Redesigning a nanobody against a DUF4280 domain-containing protein

The target is a DUF4280 domain-containing protein from Negativicutes, and the site considered here poses a mixed chemical problem. At its centre is a short strand rich in aromatic and aliphatic side chains, which favors close nonpolar contact. Beside it lies a pair of glycines, which offer a binder backbone but no side chains to grip. Around these sit loops carrying histidine, asparagine, tyrosine and acidic groups, which lose water on binding and need polar partners in return. A binder has to cover the greasy part without leaving the polar rim unsatisfied.

The structures and the verdicts on binding were all computed from predicted models, and none was measured.

Target sequence: MSKEYMTAMAMIKCSGATAPVPIPIQCPISHGVISCKTHLPLLNANDHIPLTNIMAFGTCKLIPPTPAGPAPCVPAIIMAWKSCDMHYFVGGAPALTKDSFLTCTFGGTIKFQ

Starting nanobody sequence: EVQLQASGGGLVQAGGSLRLSCAASGRTFRIVAMAWFRQAPGKEREFVTAIGWRPDQTSYTDSVKGRFTISRDNAKNTVYLEMNSLKPEDTAVYYCATVLAGRAVIVLDPSQWDYWGQGTQVTVSS

Co-folded model of the target and the binder:
């Protein structure tokens, strides 16, 4: 396997964020596989839980604005990561690659930078 | 310790269908992924399909895509293989396998799977 697999602290962006500032993906409880390169936990397709794996991207242009300004990001992600490596399971689910993405229920797409 | 029991094999004509089951018992709470491998006479055991924790976390070898469907019932600790449009080249002993929590698995590699069932014979006549 020569594919680059994504780890905790890899930077992600949301297409719905008002500012194009990436944030680090989190993996507070490892699946038991650590990258030799970064010494950080490898991710899998199940690492899409709001406020555990995916933190807020600041403010969102896809949620209706408030009188005080753009709405805060509320990550609303119920589907697992797509475009994963189906030939390499980490903790019983496919590993994430650079091409993996999520869709937020407000219509945003979350990708690795 | 996990024990796997595969069943549902048999003799079927080409174009027919079979449904295999693999029931897990023992310390099943650690099972995170399950797979089917097959071994034809005189050949090495080869990967057929695997399923992760969620129903859509599936992998299939190219020769069975569109014909075979893996599914699992976590409440029963059982994995199923629906085999349709069977061909004589699908004739083999089918083995189920599982991997426990805490590691990665290259799904195509039989040596990476922790526990194996006895196997069930599938014979497809022309």
């Amino acid at each position: 396997m020569s594919k680059e697999y994504m780890t905790a602290m890899a930077m992600i962006k949301c297409s719905g964020a008002t500012a194009p500032v990436p944030i680090p993906i989190q993996c507070p409880i490892s699946h038991g596989v650590i990258s030799c390169k970064t010494h950080l936990p490898l991710l899998n397709a199940n690492d899409h839980i709001p406020l555990t794996n995916i933190m807020a991207f600041g403010t969102c242009k896809l949620i209706p604005p408030t009188p005080a300004g753009p709405a805060p990001c509320v990550p609303a992600i119920i589907m697992a990561w797509k475009s994963c490596d189906m030939h390499y399971f980490v903790g019983g689910a496919p590993a994430l690659t650079k091409d993996s993405f999520l869709t937020c229920t407000f219509g945003g797409t979350i990708k690795f930078q | 310790e996990v024990q796997l029991q595969a069943s549902g094999g048999g003799l079927v004509q080409a174009g027919g269908s079979l449904r295999l089951s693999c029931a897990a018992s023992g310390r099943t709470f650690r099972i995170v992924a399950m797979a089917w491998f097959r071994q034809a006479p005189g050949k090495e055991r080869e990967f057929v399909t695997a399923i992760g924790w969620r129903p859509d976390q599936t992998s299939y070898t190219d020769s069975v895509k569109g014909r075979f469907t893996i599914s699992r019932d976590n409440a029963k600790n059982t994995v199923y293989l629906e085999m349709n449009s069977l061909k004589p080249e699908d004739t083999a002993v089918y083995y189920c396998a599982t991997v426990l929590a805490g590691r990665a698995v290259i799904v195509l590699d039989p040596s990476q799977w922790d526990y194996w069932g006895q196997g069930t014979q599938v014979t497809v006549s022309s």

Numbering is sequential along each chain, not a standard antibody scheme. In the starting model, the third binding loop (CDR3) ran beside the target strand, with the backbones of Arg103, Val105 and Val107 hydrogen-bonded to the backbones of target Gly91, Phe89 and His87. CDR1 and CDR2 covered the glycines, Phe89 and the polar rim. Each design below was compared with the reference, meaning the best design up to that point.

1. The first mutation was Q57T, in CDR2. In the starting nanobody, Gln57 hydrogen-bonded to target Asn46 and packed against Ala93 and Pro94. The design was predicted to bind much worse, so Gln57 stayed. The model gave no reliable placement for the variant, so its contacts cannot be read. Threonine is shorter than glutamine, and probably could not reach the asparagine and the proline edge together.

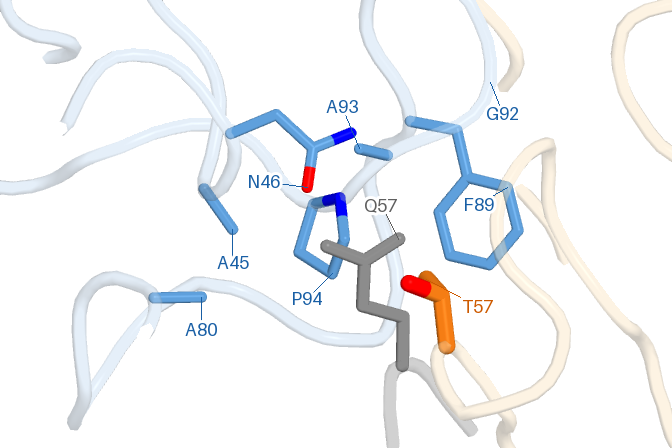
Q57T near target Asn46, Ala93 and Pro94, with the old side chain in gray, the new one in orange and the target's residues in blue. These views use one predicted model apiece and draw its polar contacts as dashes; the discussion ignores those that don't recur across predictions.

2. I106R changed a CDR3 residue whose isoleucine side chain lay against target Tyr88. This design was predicted to bind much better and became the reference. Arg106 kept the packing on Tyr88 and added a hydrogen bond to target Tyr5. The likely gain is that a long, polar side chain can cover an aromatic ring and also satisfy a polar group, which isoleucine cannot do.

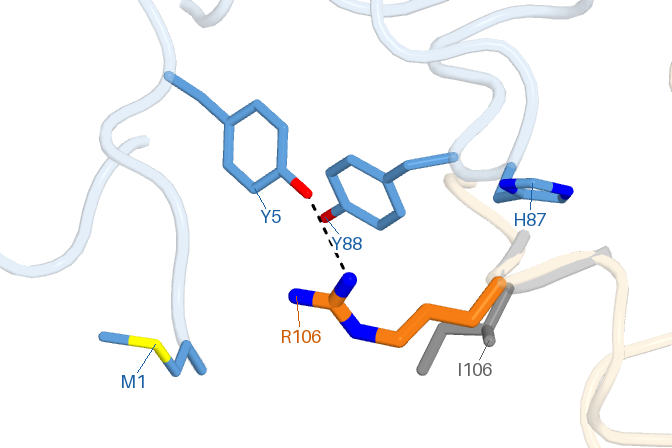
I106R beside target Tyr5 and Tyr88.

3. V107A shortened a CDR3 side chain that packed on target His87 and Phe89, while the residue's backbone hydrogen-bonded to that of His87. The mutation was disfavored by the calculation, and Val107 was kept. Alanine retained all of these contacts in kind, but binder Ala33 lost its packing on Phe89. A smaller side chain presumably buries less nonpolar surface here.

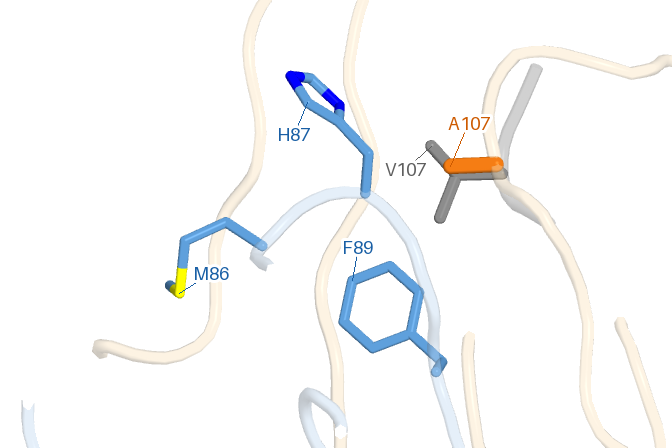
V107A beside target His87 and Phe89.

4. A104G removed the only side-chain carbon of a CDR3 residue that packed against target Val33, Tyr88 and Val90. The design was predicted to destabilize the complex strongly, and the reference was unchanged. No dependable pose came with it. Glycine has no side chain to fill the space between these nonpolar residues and makes the loop more flexible, and either could contribute.

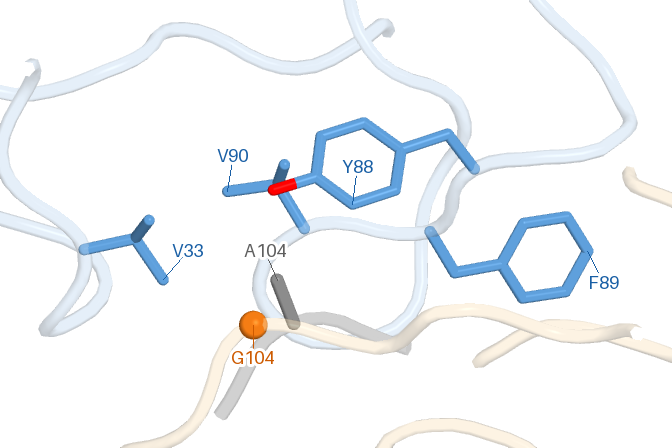
A104G, laid onto the earlier design's pose, near target Val33, Tyr88 and Val90.

5. V107S returned to the CDR3 valine that packed on target His87 and Phe89, this time replacing it with a small polar residue. It ranked much lower than the reference, and Val107 stayed. The variant could not be placed with confidence. Serine is close to alanine in size but carries a hydroxyl, so the likely added cost is putting a polar group where the target offers a nonpolar surface.

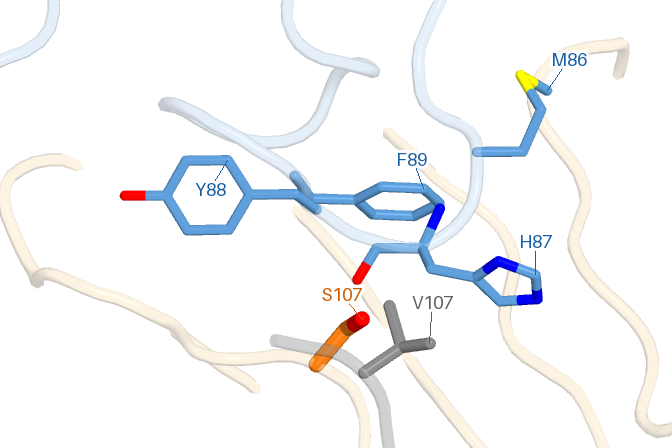
V107S, laid onto the earlier design's pose, near target His87 and Phe89.

6. V32I added one carbon to a CDR1 side chain resting on target Gly91 and Gly92. The design was computed to be unfavorable, and valine was retained. Isoleucine touched the same two glycines, so the contacts do not explain the loss. The extra bulk may simply fit less well.

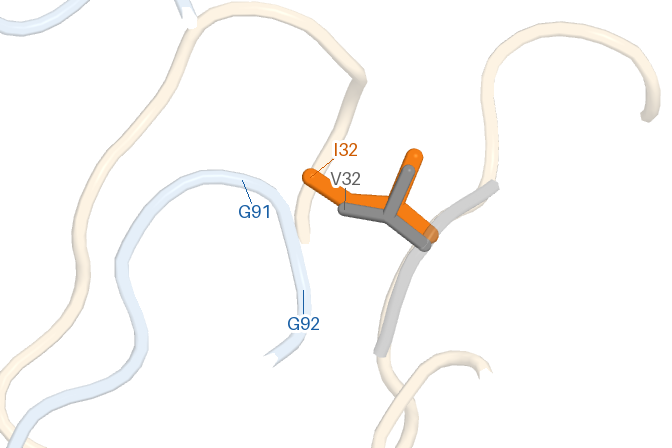
V32I over target Gly91 and Gly92.

7. W53R replaced a CDR2 tryptophan whose only listed contact was a hydrogen bond between its backbone and that of target Gly92. The design was predicted to bind better, and Arg53 was carried forward with Arg106. The backbone bond remained, while the arginine side chain packed on Gly92 and hydrogen-bonded to the backbone of Gly91. Where the target shows glycine backbone, a side chain able to hydrogen-bond probably has more to offer than a large aromatic one.

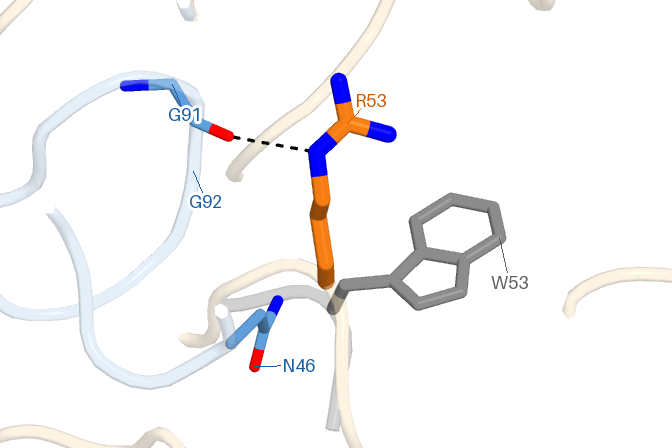
W53R beside target Gly91 and Gly92.

8. A33K put a long, charged side chain in CDR1 in place of an alanine that packed on target Phe89. The calculation strongly disfavored it, and Ala33 was kept. Lys33 packed on Phe89 and Gly91 and hydrogen-bonded to the backbone of Gly91, but Arg53 lost its own bond there, Arg103 lost its backbone bond to Gly91, and Val32 no longer packed on that glycine. The lysine seems to have displaced more than it added.

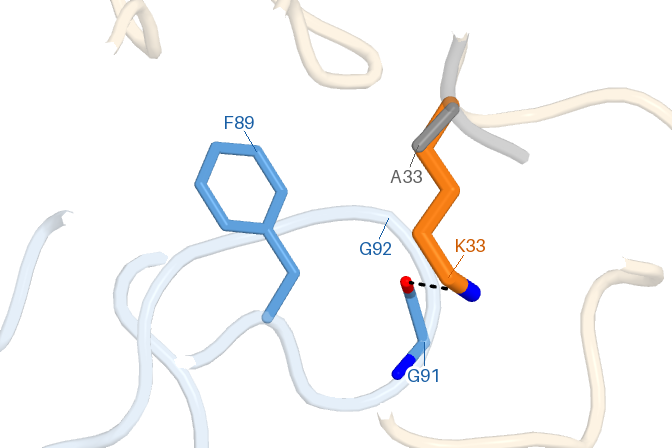
A33K near target Phe89 and Gly91.

9. A50Y introduced a large aromatic residue in CDR2, where Ala50 made only slight contact with target Phe89. The design was predicted to bind much worse, and the alanine remained. Tyr50 did gain contacts, packing on Met86 and Phe89 and hydrogen-bonding to the backbone of Met86. In exchange, Arg53 lost its side-chain contacts with Gly91 and Gly92, and Arg54 its hydrogen bond to Asn46. The bulk of tyrosine probably disturbed its neighbors.

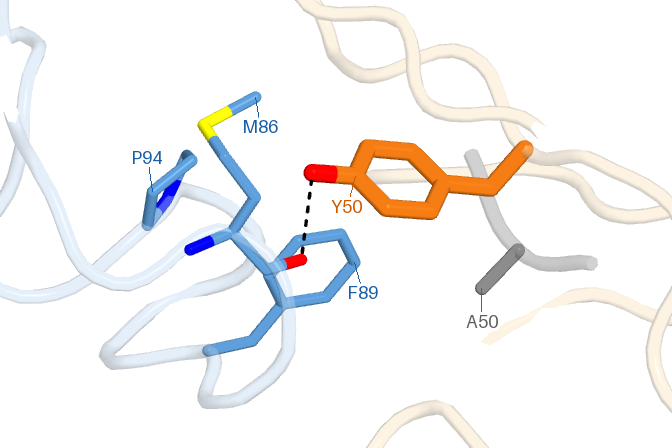
A50Y near target Met86 and Phe89.

10. V105M altered a CDR3 residue whose backbone hydrogen-bonded to that of target Phe89. It was computed to be highly unfavorable, and Val105 stayed. The backbone bond survived, but the neighboring Ala104 lost its packing on target Val90. Methionine is longer and more flexible than valine, which may have shifted the loop slightly.

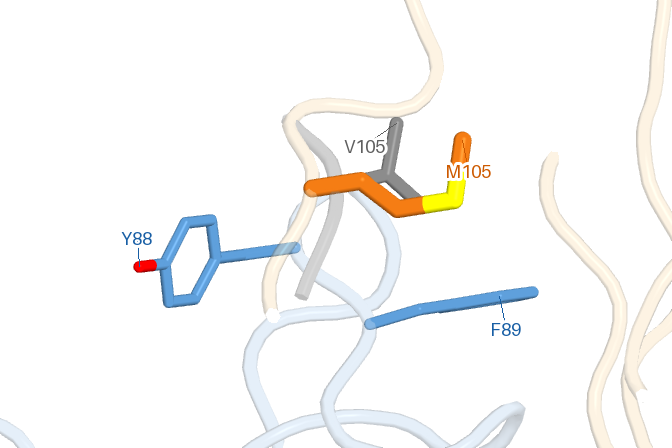
V105M beside target Tyr88 and Phe89.

11. I51F enlarged a CDR2 side chain that only grazed target Phe89. The design ranked far below the reference, and isoleucine was kept. Phe51 made the same marginal contact, so nothing at the interface accounts for so large a penalty. A poor fit of the bulkier ring within the nanobody itself is possible, though the contacts do not show it.

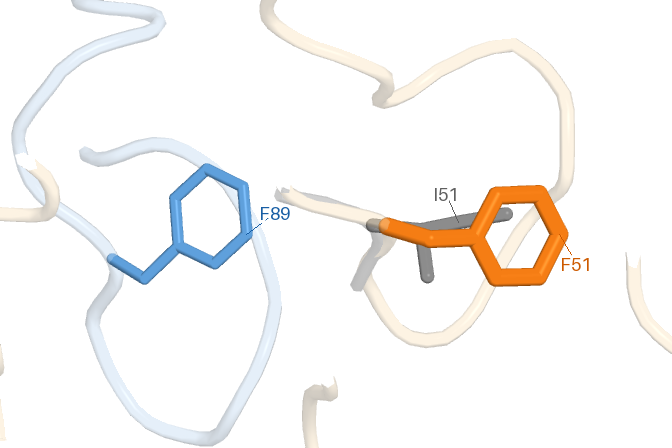
I51F near target Phe89.

12. R106Y exchanged the CDR3 arginine, which hydrogen-bonded to target Tyr5 and packed on Tyr88, for an aromatic residue. The design was predicted to destabilize the complex badly, so Arg106 was retained. Its pose was too uncertain to interpret. Tyrosine could in principle stack on Tyr88, but it is less extended than arginine and lacks the positive charge, which may be what this position needs.

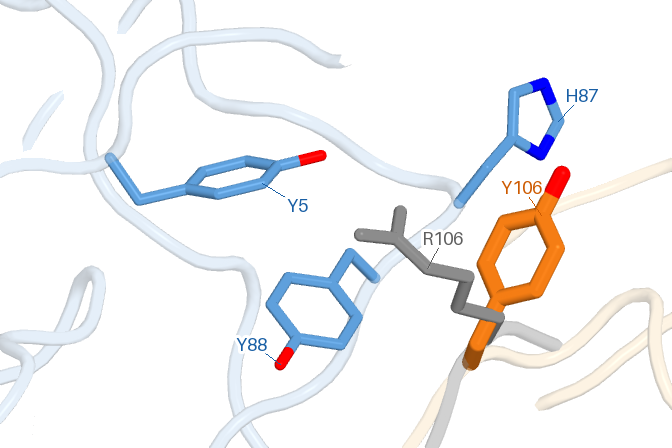
R106Y, laid onto the earlier design's pose, near target Tyr5 and Tyr88.

13. S59V removed a hydroxyl from CDR2. In the reference, Ser59 hydrogen-bonded through its side chain to the backbone of target Met86 and also to His87. The variant was predicted to bind much worse, and serine was kept. There was no trustworthy pose to inspect. Valine's side chain cannot form hydrogen bonds, so both polar contacts would be left without a partner.

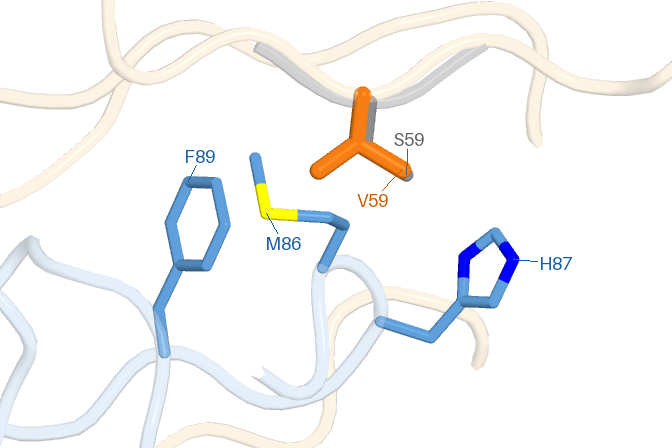
S59V, laid onto the earlier design's pose, near target Met86 and His87.

14. S59E tested a longer, acidic side chain at the same CDR2 serine, with its bonds to the Met86 backbone and to His87. It too was strongly disfavored by the calculation, and Ser59 remained. Glu59 kept a hydrogen bond to His87 and packed on it, but the bond to the Met86 backbone was gone. A small hydroxyl probably suits this spot better than a larger, charged group.

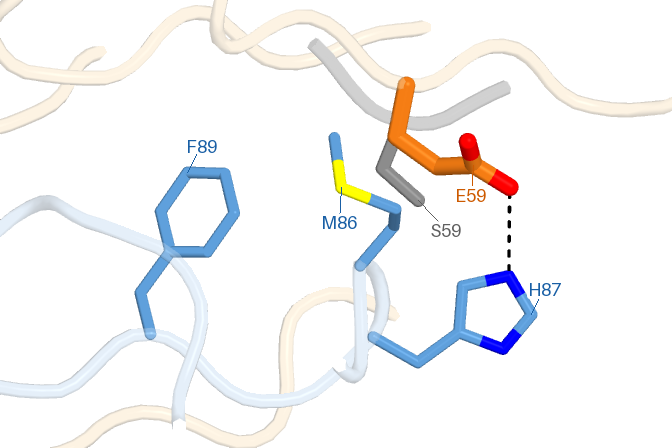
S59E near target Met86 and His87.

15. R53S shortened the CDR2 arginine that hydrogen-bonded to the Gly91 backbone and packed on Gly92. The calculation put the two designs about level, and the reference, with Arg53, was left in place. Ser53 kept the backbone bond to Gly92 and traded the arginine's other contacts for a hydrogen bond to target Asn46. One polar contact may roughly have compensated for the other.

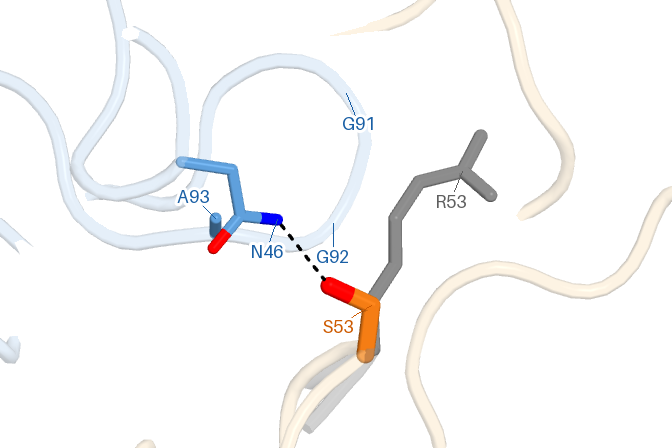
R53S near target Asn46, Gly91 and Gly92.

16. G102S added a small side chain to a CDR3 glycine lying at the edge of contact with target His31, Gly32 and Val33. The mutation was predicted to weaken binding, and Gly102 was kept. Ser102 still brushed His31 and Gly32, while Ala104 lost its packing on Val90. Glycine allows backbone shapes that serine does not favor, so the loop may have moved a little.

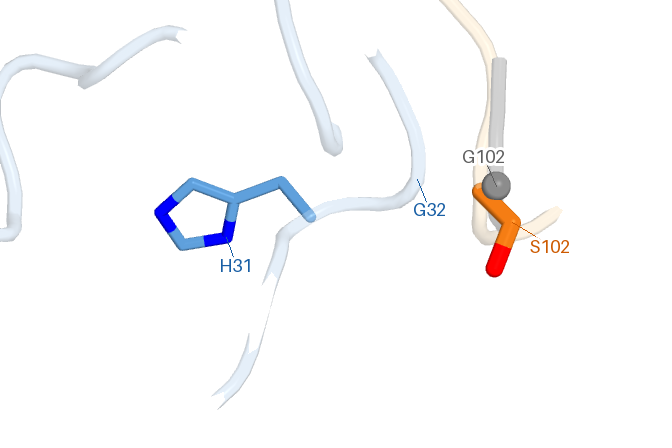
G102S near target His31 and Gly32.

17. I51K placed a positive charge at the CDR2 isoleucine that made slight contact with target Phe89. The design was computed to be far less favorable than the reference, and Ile51 stayed. No confident placement was obtained. A charged side chain is costly to bury, and this may be the difficulty in a largely nonpolar setting.

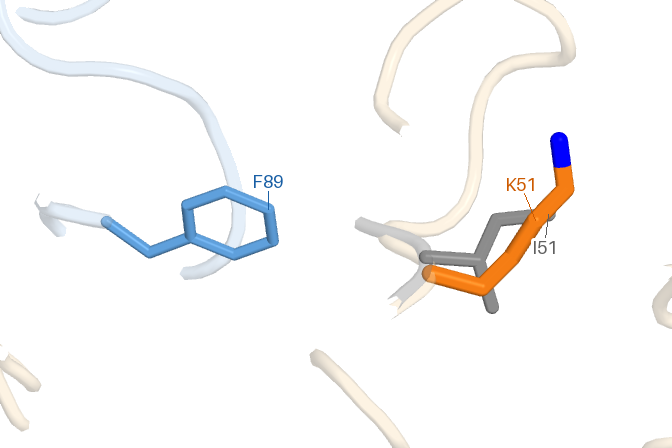
I51K near target Phe89.

18. L108E replaced a CDR3 leucine that packed on target His87 with an acidic residue. The design ranked higher, and Glu108 joined Arg53 and Arg106 in the reference. Glu108 still packed on His87 and now hydrogen-bonded to it, while Arg106 gained a salt bridge with target Asp85. A polar partner for the histidine is the likely benefit, although the new salt bridge may also contribute.

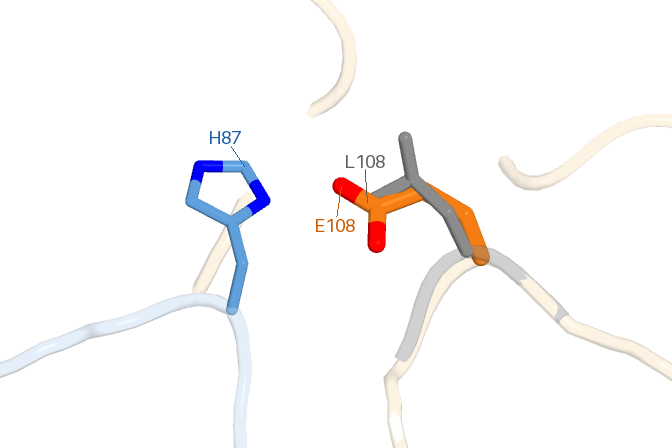
L108E beside target His87.

19. T58S trimmed a methyl group from a CDR2 residue that barely met target Met86. The change was predicted to be neutral, and threonine was kept. Ser58 made the same faint contact, and the adjacent Ser59 gained packing on Met86. With so little of residue 58 facing the target, a small effect is unsurprising.

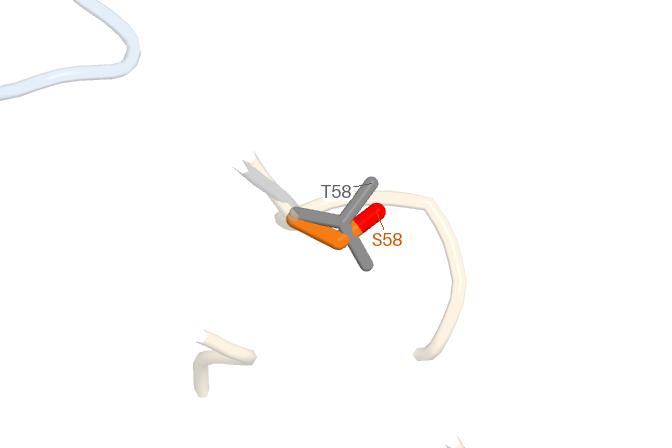
T58S, with no target residue close enough to be drawn.

The best design overall therefore carried three mutations, I106R, W53R and L108E, and was predicted to bind much better than the starting nanobody. Its modelled interface was confident and kept the three backbone hydrogen bonds from CDR3 to the target strand.

Final nanobody sequence: EVQLQASGGGLVQAGGSLRLSCAASGRTFRIVAMAWFRQAPGKEREFVTAIGRRPDQTSYTDSVKGRFTISRDNAKNTVYLEMNSLKPEDTAVYYCATVLAGRAVRVEDPSQWDYWGQGTQVTVSS

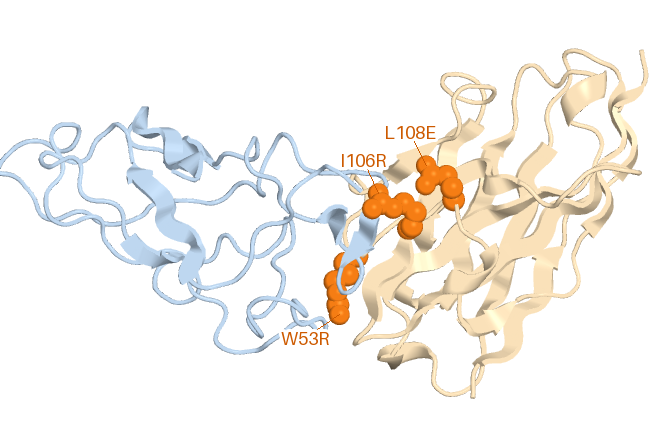
The whole final complex, with the target in pale blue, the binder in pale orange and the side chains that differ from the start as orange spheres.

What the predictions favor at this site is a compact nonpolar core with a polar rim. In the core, Ala33 and Ala50 sit against target Phe89, where the larger residues tried, lysine and tyrosine, made new contacts but cost neighboring ones. Ala104 fills a space between Val33, Tyr88 and Val90 that glycine left empty. Val107 was preferred to both alanine and serine, which points to a side chain that is nonpolar and not too small. Val32, Ile51, Val105 and Gly102 are also best left alone, although the contacts explain those preferences only partly or not at all.

At the rim, position 106 favors arginine, which reaches Tyr5 and Asp85 while covering Tyr88; isoleucine and tyrosine both ranked well below it. Position 108 favors glutamate over leucine beside His87, though part of that gain may come through Arg106. Position 53, over the glycines, did better with arginine than with tryptophan, and serine did about as well as arginine, so a polar side chain seems to matter more than a particular one. Gln57 should keep its reach to Asn46 and Pro94, and Ser59 its small hydroxyl near Met86 and His87, while position 58 tolerates either threonine or serine. The main things to avoid are bulk or charge against Phe89, polar groups at position 107, and any change that disturbs the backbone pairing of CDR3 with the strand.